Substitutions in a Nanobody Modelled Against the Methicillin Resistance Regulatory Protein MecI

The target is the methicillin resistance regulatory protein MecI from Eubacteriales, and the binder is a nanobody; residues are numbered sequentially along each chain as shown.

Target sequence: MNKNFGLSYTEKEIMELLWQSGEPLSFREILDYANDTWKKNWKKQTLNTYLLNMQKAGLIGSERGKVYQVYFPLLTREEHIHNWTRKMVKETFGGSVYSLVAAFTGGERLSEEEAEKLRKLI

Starting nanobody sequence: EVQLVESGGGLVQAGGSLRLSCAASGSISDINVEGWYRQAPGKQRVVVASISSSGRIYYSNSVKGRFTISRDNAKNTVYLQMNSLKPEDTAVYYCWLVDYWNNAYWGQGTQVTVSS

The two are predicted to dock like this:
Amino acid sequence: MNKNFGLSYTEKEIMELLWQSGEPLSFREILDYANDTWKKNWKKQTLNTYLLNMQKAGLIGSERGKVYQVYFPLLTREEHIHNWTRKMVKETFGGSVYSLVAAFTGGERLSEEEAEKLRKLI
Amino acid sequence: EVQLVESGGGLVQAGGSLRLSCAASGSISDINVEGWYRQAPGKQRVVVASISSSGRIYYSNSVKGRFTISRDNAKNTVYLQMNSLKPEDTAVYYCWLVDYWNNAYWGQGTQVTVSS
Repeated sequence: MNKNFGLSYTEKEIMELLWQSGEPLSFREILDYANDTWKKNWKKQTLNTYLLNMQKAGLIGSERGKVYQVYFPLLTREEHIHNWTRKMVKETFGGSVYSLVAAFTGGERLSEEEAEKLRKLI
Repeated sequence: EVQLVESGGGLVQAGGSLRLSCAASGSISDINVEGWYRQAPGKQRVVVASISSSGRIYYSNSVKGRFTISRDNAKNTVYLQMNSLKPEDTAVYYCWLVDYWNNAYWGQGTQVTVSS
């Protein structure tokens, strides 16, 4: 199972930056962050290719900001993780929440506290 | 495989309205996000409006207040109500959908032309 929520490694880095930012970011802001913080040594064409592909995949949108084009996520982080989790449960556990919990516990009983919390969710 | 078919495009005078429809057929399962893109002549295809899996709606600033996206789950159809149309809205409009596996599906596009 992909530990990056179905994202490539680089897609996850860019998405986490956009989710963490809380505001749309310009191309330059993303490029500078990648090169200054992640030490990627990316040229403009490298980032442009990622952003184009991520737009086509529905991960991000773009629009004209005040001065420059800006990029933003189309799903919140919570939405993305929720959907990925449902996919994982479908693929690995046949859509069975019971099977997921059984696998997680290894056959051991949940504490009464945890069992009560789970009952309230359902 | 999912197939998306748009309808409702056409020629309209500025200030008018159109309603686009996007019917989805085939094996439709778990959807991350769906909505509408448009591509004006010589420009990139850009998102206009979207509905996320939790029902969160996005509108681009250029259409906010004028366009309304909605979904009819019984018909597997997404609509874009476009009011107060401007010549700048002239574009090919694509309906679009991304499933939980991050597969993107696109309609063939429908032309919207707004005359002054």

All structures and effects described here are computed by a structure prediction model, not measured, and real binding may differ.

The first variant carries two substitutions, Asn32→Met in CDR1 and Trp101→Asp in CDR3. In the starting design, which serves as the template, Asn32 packs against target Leu75 and hydrogen-bonds to target Asn83, while Trp101 packs on target Lys87 and Glu91 and hydrogen-bonds to Glu91. The predicted effect is neutral, and the template stays as it is. Met32 keeps contact with Leu75 and Asn83, and Asp101 forms a salt bridge with Lys87 but lies near the like-charged Glu91. That mix of attraction and repulsion may help explain the flat result.

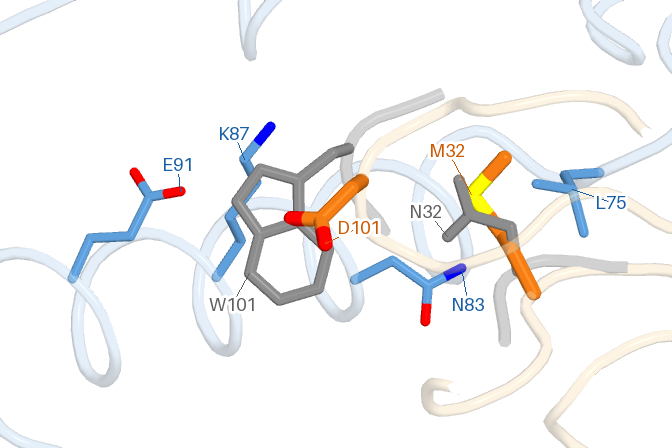
Close-up of Asn32→Met and Trp101→Asp, with the old side chains in gray, the new ones in orange and target residues Leu75, Asn83, Lys87 and Glu91 in blue. Only one of the repeated predictions is pictured each time, with dashes for its possible hydrogen bonds; the discussion ignores those that don't recur across predictions.

The next variant places Ser53→Lys in CDR2, where the serine hydrogen-bonds to target Asn83. It is a far poorer predicted binder, and the template is retained. The model gives no dependable placement for the variant, so its new contacts cannot be read. A long, charged side chain replaces a small polar one, but the contacts alone do not explain so large a drop.

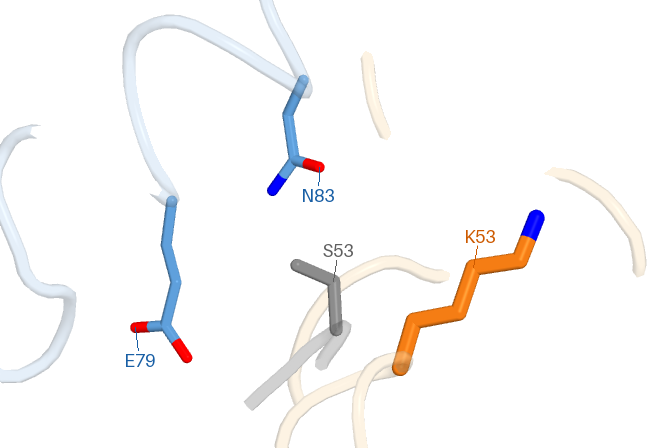
Close-up of Ser53→Lys, with the variant laid onto the earlier design's pose and target residues Glu79 and Asn83 drawn.

Ser54→Gln also changes CDR2. Ser54 packs against target Glu79 and hydrogen-bonds to it. Computed binding is essentially unchanged, so the substitution is not carried forward. Gln54 still packs on Glu79 but loses the hydrogen bond, while the binder's Arg56 gains packing on the same glutamate. The retained contact with Glu79 probably compensates for the lost bond.

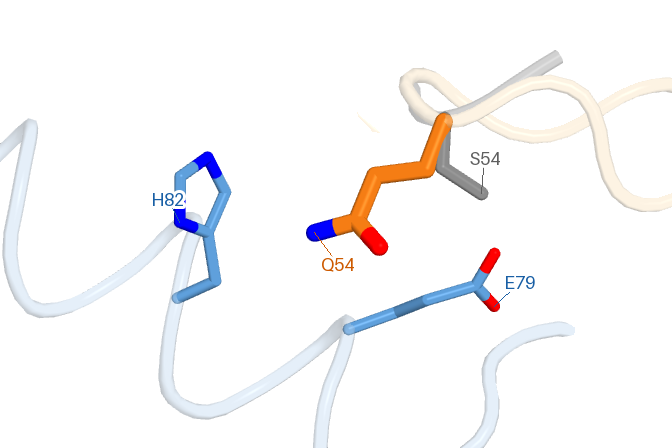
Close-up of Ser54→Gln, with target residues Glu79 and His82 drawn.

Asn32→Tyr returns to the CDR1 residue that touches target Leu75 and Asn83. This variant ranks level with the template, which remains in place. Tyr32 packs on Leu75, His80 and Asn83 and hydrogen-bonds to His80, and the neighboring binder residue Val33 now reaches Leu75. The larger aromatic ring finds more to touch, yet the loss of the bond to Asn83 may cancel the gain.

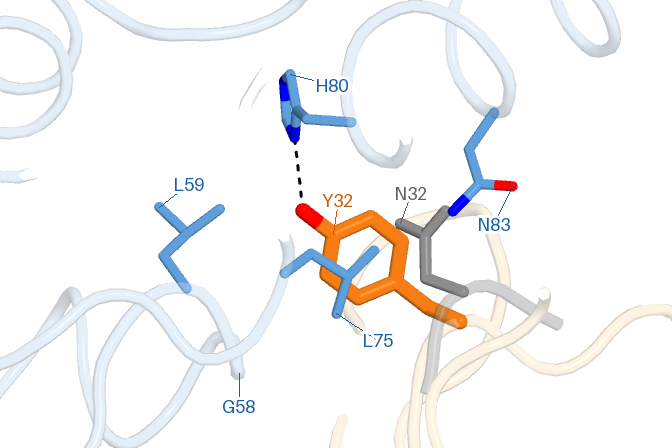
Close-up of Asn32→Tyr, with target residues Gly58, Leu59, Leu75, His80 and Asn83 drawn.

Tyr100→Glu alters CDR3. The tyrosine hydrogen-bonds to target Asn83 and packs on Asn83, Arg86 and Lys87. The predicted effect is positive, and Glu100 becomes part of the template. It packs on target Lys90 and forms a salt bridge with it, while the binder's Asp30 now pairs with Arg86. Some contacts are lost elsewhere, including the hydrogen bond from Trp101 to Glu91. The likely reason for the gain is charge: an acid suits a stretch of the target rich in lysine and arginine.

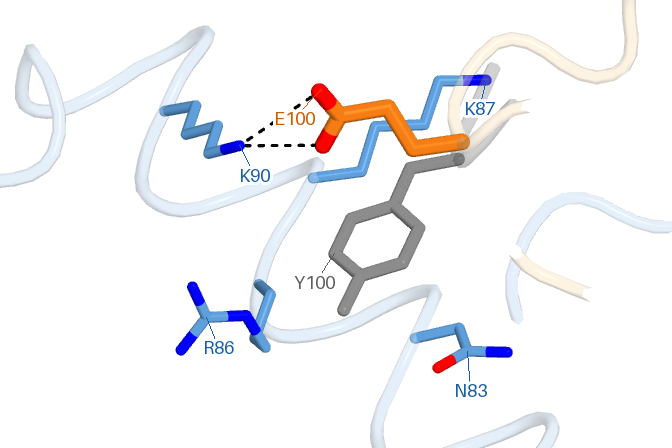
Close-up of Tyr100→Glu, with target residues Asn83, Arg86, Lys87 and Lys90 drawn.

Two CDR3 substitutions come together in the following variant, Asn102→Leu and Ala104→Asp. In the template, Asn102 makes only marginal contact with target Ala57 and Lys87, and Ala104 only grazes target Lys56. The pair is a better predicted binder, and both substitutions are carried forward. Leu102 packs on Ala57, and Asp104 forms a salt bridge with Lys56. A nonpolar side chain against alanine and an acid against lysine are both sensible matches, but the variant cannot show which contributes more.

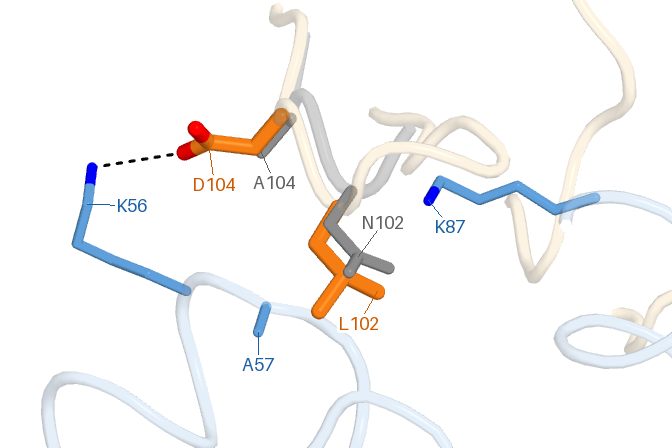
Close-up of Asn102→Leu and Ala104→Asp, with target residues Lys56, Ala57 and Lys87 drawn.

Leu102→Phe tests the new leucine, which packs on target Ala57. Computed binding neither rises nor falls appreciably, and Leu102 stays. Phe102 keeps the contact with Ala57 and adds one with His80, while the binder's Tyr58 loses its packing on Leu74. The larger ring's gain and the loss elsewhere may offset each other.

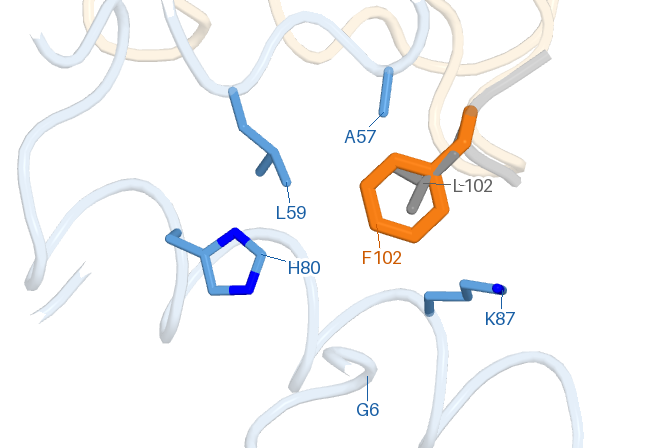
Close-up of Leu102→Phe, with target residues Gly6, Ala57, Leu59, His80 and Lys87 drawn.

Val98→Ile, in the center of CDR3, adds a single carbon to a side chain that packs on target Ala57 and Gly58. The variant ranks far worse, and Val98 is kept. No reliable pose is available to show where the isoleucine goes. Limited room for a larger side chain is one possible reason.

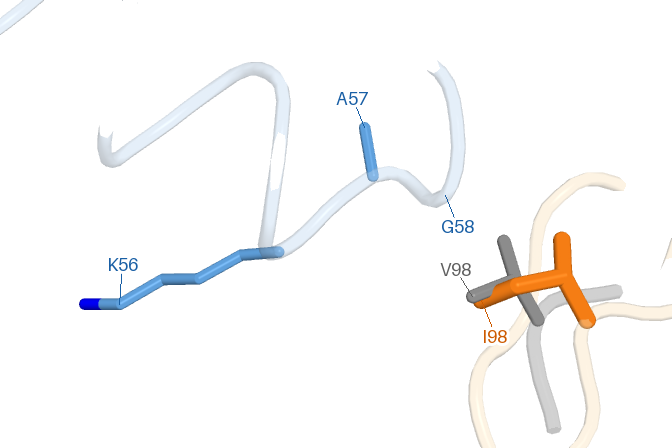
Close-up of Val98→Ile, with target residues Lys56, Ala57 and Gly58 drawn.

Val33→Asn in CDR1 is combined with Leu102→Ile in CDR3. Val33 packs on target Gly58, and Leu102 on target Ala57. Computed binding goes down, and neither substitution is kept. The Asn33 side chain hydrogen-bonds to the backbone of Gly58 and packs on Leu75, and Ile102 still packs on Ala57. Elsewhere, the binder's Trp96 trades Leu74 for Gly58, and Val98 loses Gly58. Placing a polar side chain in a largely nonpolar spot may carry a cost, but the two substitutions cannot be separated.

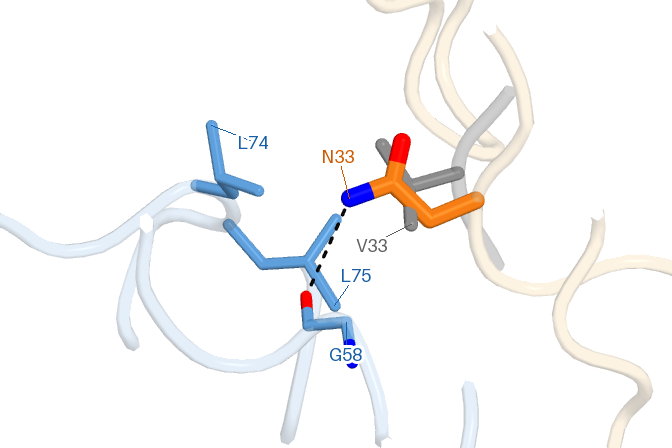
Close-up of Val33→Asn, with target residues Gly58, Leu74 and Leu75 drawn.

Trp96→Leu replaces the CDR3 tryptophan that packs on target Leu74. The predicted effect is strongly negative, and Trp96 remains in the template. The variant's pose is too uncertain to yield contacts. Leucine is also nonpolar but much smaller and lacks the aromatic ring, so lost contact surface is a reasonable explanation.

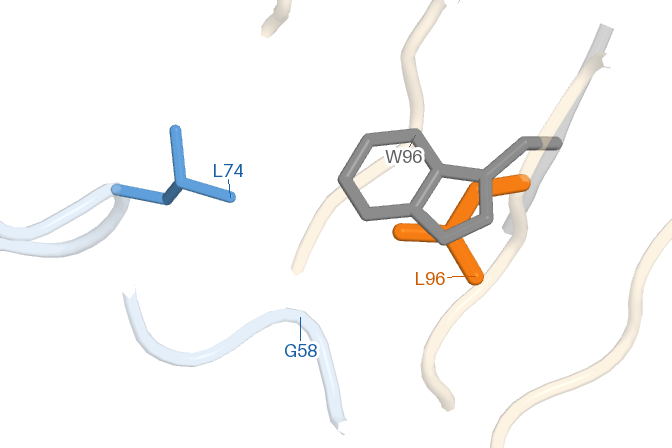
Close-up of Trp96→Leu, with target residues Gly58 and Leu74 drawn.

Asn32→Phe brings another aromatic residue to CDR1, where Asn32 now packs on target Asn83. This is a much poorer predicted binder, and the asparagine is retained. The model does not settle on a trustworthy placement. Phenylalanine cannot form side-chain hydrogen bonds, but neither can methionine, which is tolerated here alongside another substitution in an earlier template. The cause therefore stays open.

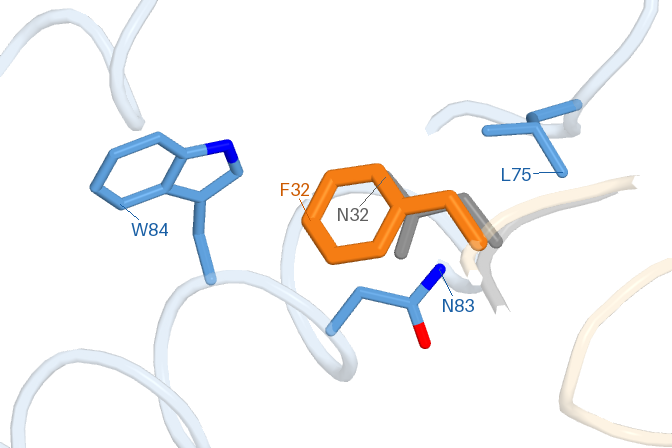
Close-up of Asn32→Phe, with target residues Leu75, Asn83 and Trp84 drawn.

Ser52→Ala and Arg56→Leu together alter CDR2. Ser52 hydrogen-bonds to target Glu79. Arg56 forms a salt bridge with Glu79, packs on it and on Thr76, and hydrogen-bonds through its side chain to the backbone of Leu74. Computed binding falls sharply, and both original residues stay. No new contacts can be assigned with any assurance. Leucine cannot replace arginine's charge or hydrogen bonds, which may account for much of the drop, though the pairing leaves the share of Ser52→Ala unknown.

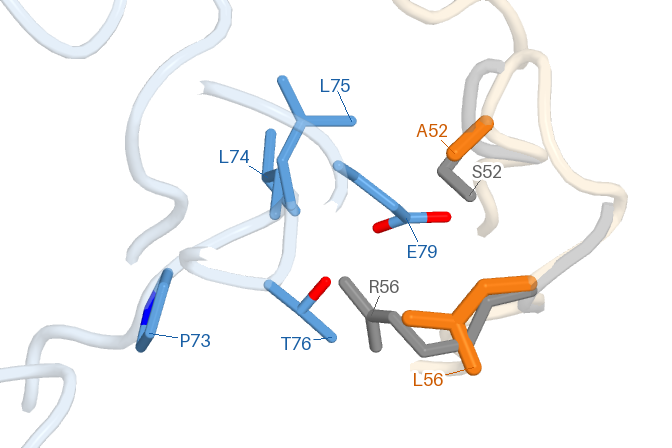
Close-up of Arg56→Leu and Ser52→Ala, with target residues Pro73, Leu74, Leu75, Thr76 and Glu79 drawn.

Ser52→Val changes that serine alone, again giving up a side chain that hydrogen-bonds to target Glu79. The variant ranks better, and Val52 enters the template. It packs on target Leu75. Elsewhere, the side chains of Tyr37 and Trp96 gain hydrogen bonds to the target backbone at Gln55 and Lys56, respectively, while Val47, Arg56 and Val98 each lose a packing contact. A nonpolar side chain beside a leucine is a plausible source of the improvement.

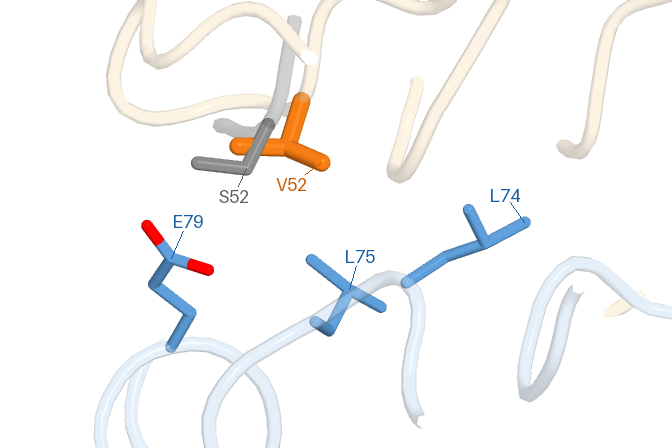
Close-up of Ser52→Val, with target residues Leu74, Leu75 and Glu79 drawn.

Tyr58→Phe removes one hydroxyl group from CDR2. Tyr58 hydrogen-bonds to target Glu63 and packs on Phe72 and Leu74. The predicted effect is negligible, and the tyrosine stays. Phe58 keeps both packing contacts but not the hydrogen bond, which suggests that the aromatic ring matters more here than the hydroxyl.

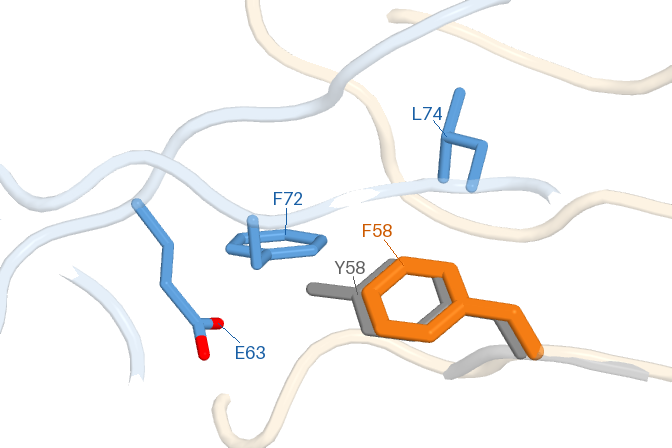
Close-up of Tyr58→Phe, with target residues Glu63, Phe72 and Leu74 drawn.

Arg56→Lys keeps the positive charge in CDR2. The arginine forms a salt bridge with target Glu79, and its side chain hydrogen-bonds to the backbone of Leu74. The variant is a far poorer predicted binder, so Arg56 is retained. Its pose is not reliable enough to show what the lysine touches. Charge alone seems insufficient; arginine's greater capacity for hydrogen bonding may be what lysine fails to replace.

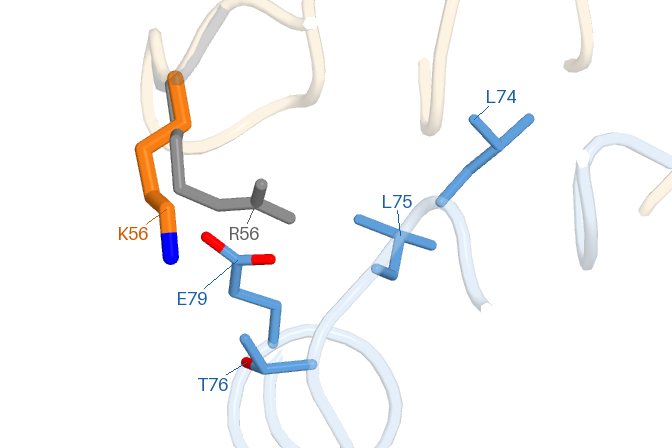
Close-up of Arg56→Lys, with target residues Leu74, Leu75, Thr76 and Glu79 drawn.

Val33→Ile in CDR1 is paired with Tyr58→Phe in CDR2. Val33 packs on target Gly58, and Tyr58 makes the same contacts with Glu63, Phe72 and Leu74 as before. The pair ranks about equal to the template, which does not change. Ile33 packs on Gly58 and Leu74, and Phe58 keeps its packing on Phe72 and Leu74 without the bond to Glu63. Ser54 loses its contacts with Glu79, but Arg56 gains packing there. Both replacements preserve nonpolar contact, which fits the level result.

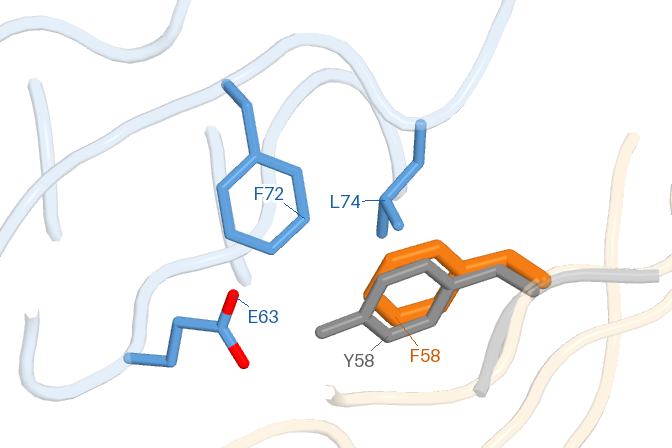
Close-up of Tyr58→Phe in the paired variant, with target residues Glu63, Phe72 and Leu74 drawn.

Ser53→Lys now appears on the updated template, where Ser53 still hydrogen-bonds to target Asn83. This time computed binding holds steady, and the serine is kept. Lys53 also hydrogen-bonds to Asn83, but it sits close to the like-charged Arg86, and Ser54 loses its contacts with Glu79. The preserved bond may offset these drawbacks. Why the same substitution fares so badly in the starting design is not clear from the contacts.

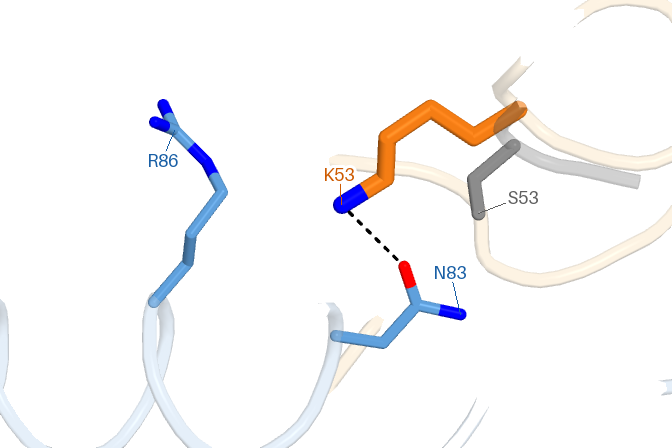
Close-up of Ser53→Lys on the updated template, with target residues Asn83 and Arg86 drawn.

The best design overall is therefore the variant that introduces Ser52→Val, which also carries Tyr100→Glu, Asn102→Leu and Ala104→Asp. It ranks far better than the starting design.

Best nanobody sequence: EVQLVESGGGLVQAGGSLRLSCAASGSISDINVEGWYRQAPGKQRVVVASIVSSGRIYYSNSVKGRFTISRDNAKNTVYLQMNSLKPEDTAVYYCWLVDEWLNDYWGQGTQVTVSS

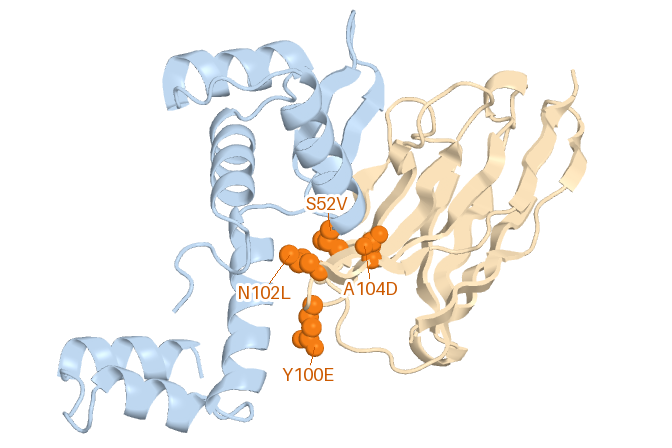
The whole final complex, with the target in pale blue, the binder in pale orange and the side chains that differ from the start shown as orange spheres.

For this target, the predictions favor a binder that matches a basic helix with acids and a nonpolar patch with well-fitted hydrophobic side chains. Near target Lys87 and Lys90, an acid at position 100 is favored over tyrosine, and Asp30 adds a second partner for Lys90. Near target Lys56 and Ala57, Asp104 and Leu102 are favored as a pair, with their separate shares unresolved; phenylalanine is tolerated at 102.

Around target Gly58, Leu74 and Leu75, the predictions favor tryptophan at 96, valine at 98 and valine at 52. Leucine at 96 and isoleucine at 98 are best avoided. Position 33 accepts isoleucine in a paired variant, while asparagine there appears only in a pair that ranks worse. Position 58 needs an aromatic ring to cover target Phe72 and Leu74, with or without the hydroxyl.

Arg56 stands out in CDR2: it engages target Glu79 and the backbone of Leu74, and even lysine is a poor substitute. Near target Asn83, the small polar residues Asn32 and Ser53 are safe choices. Phenylalanine at 32 is disfavored, and lysine at 53 is risky because its predicted effect depends on the rest of the design.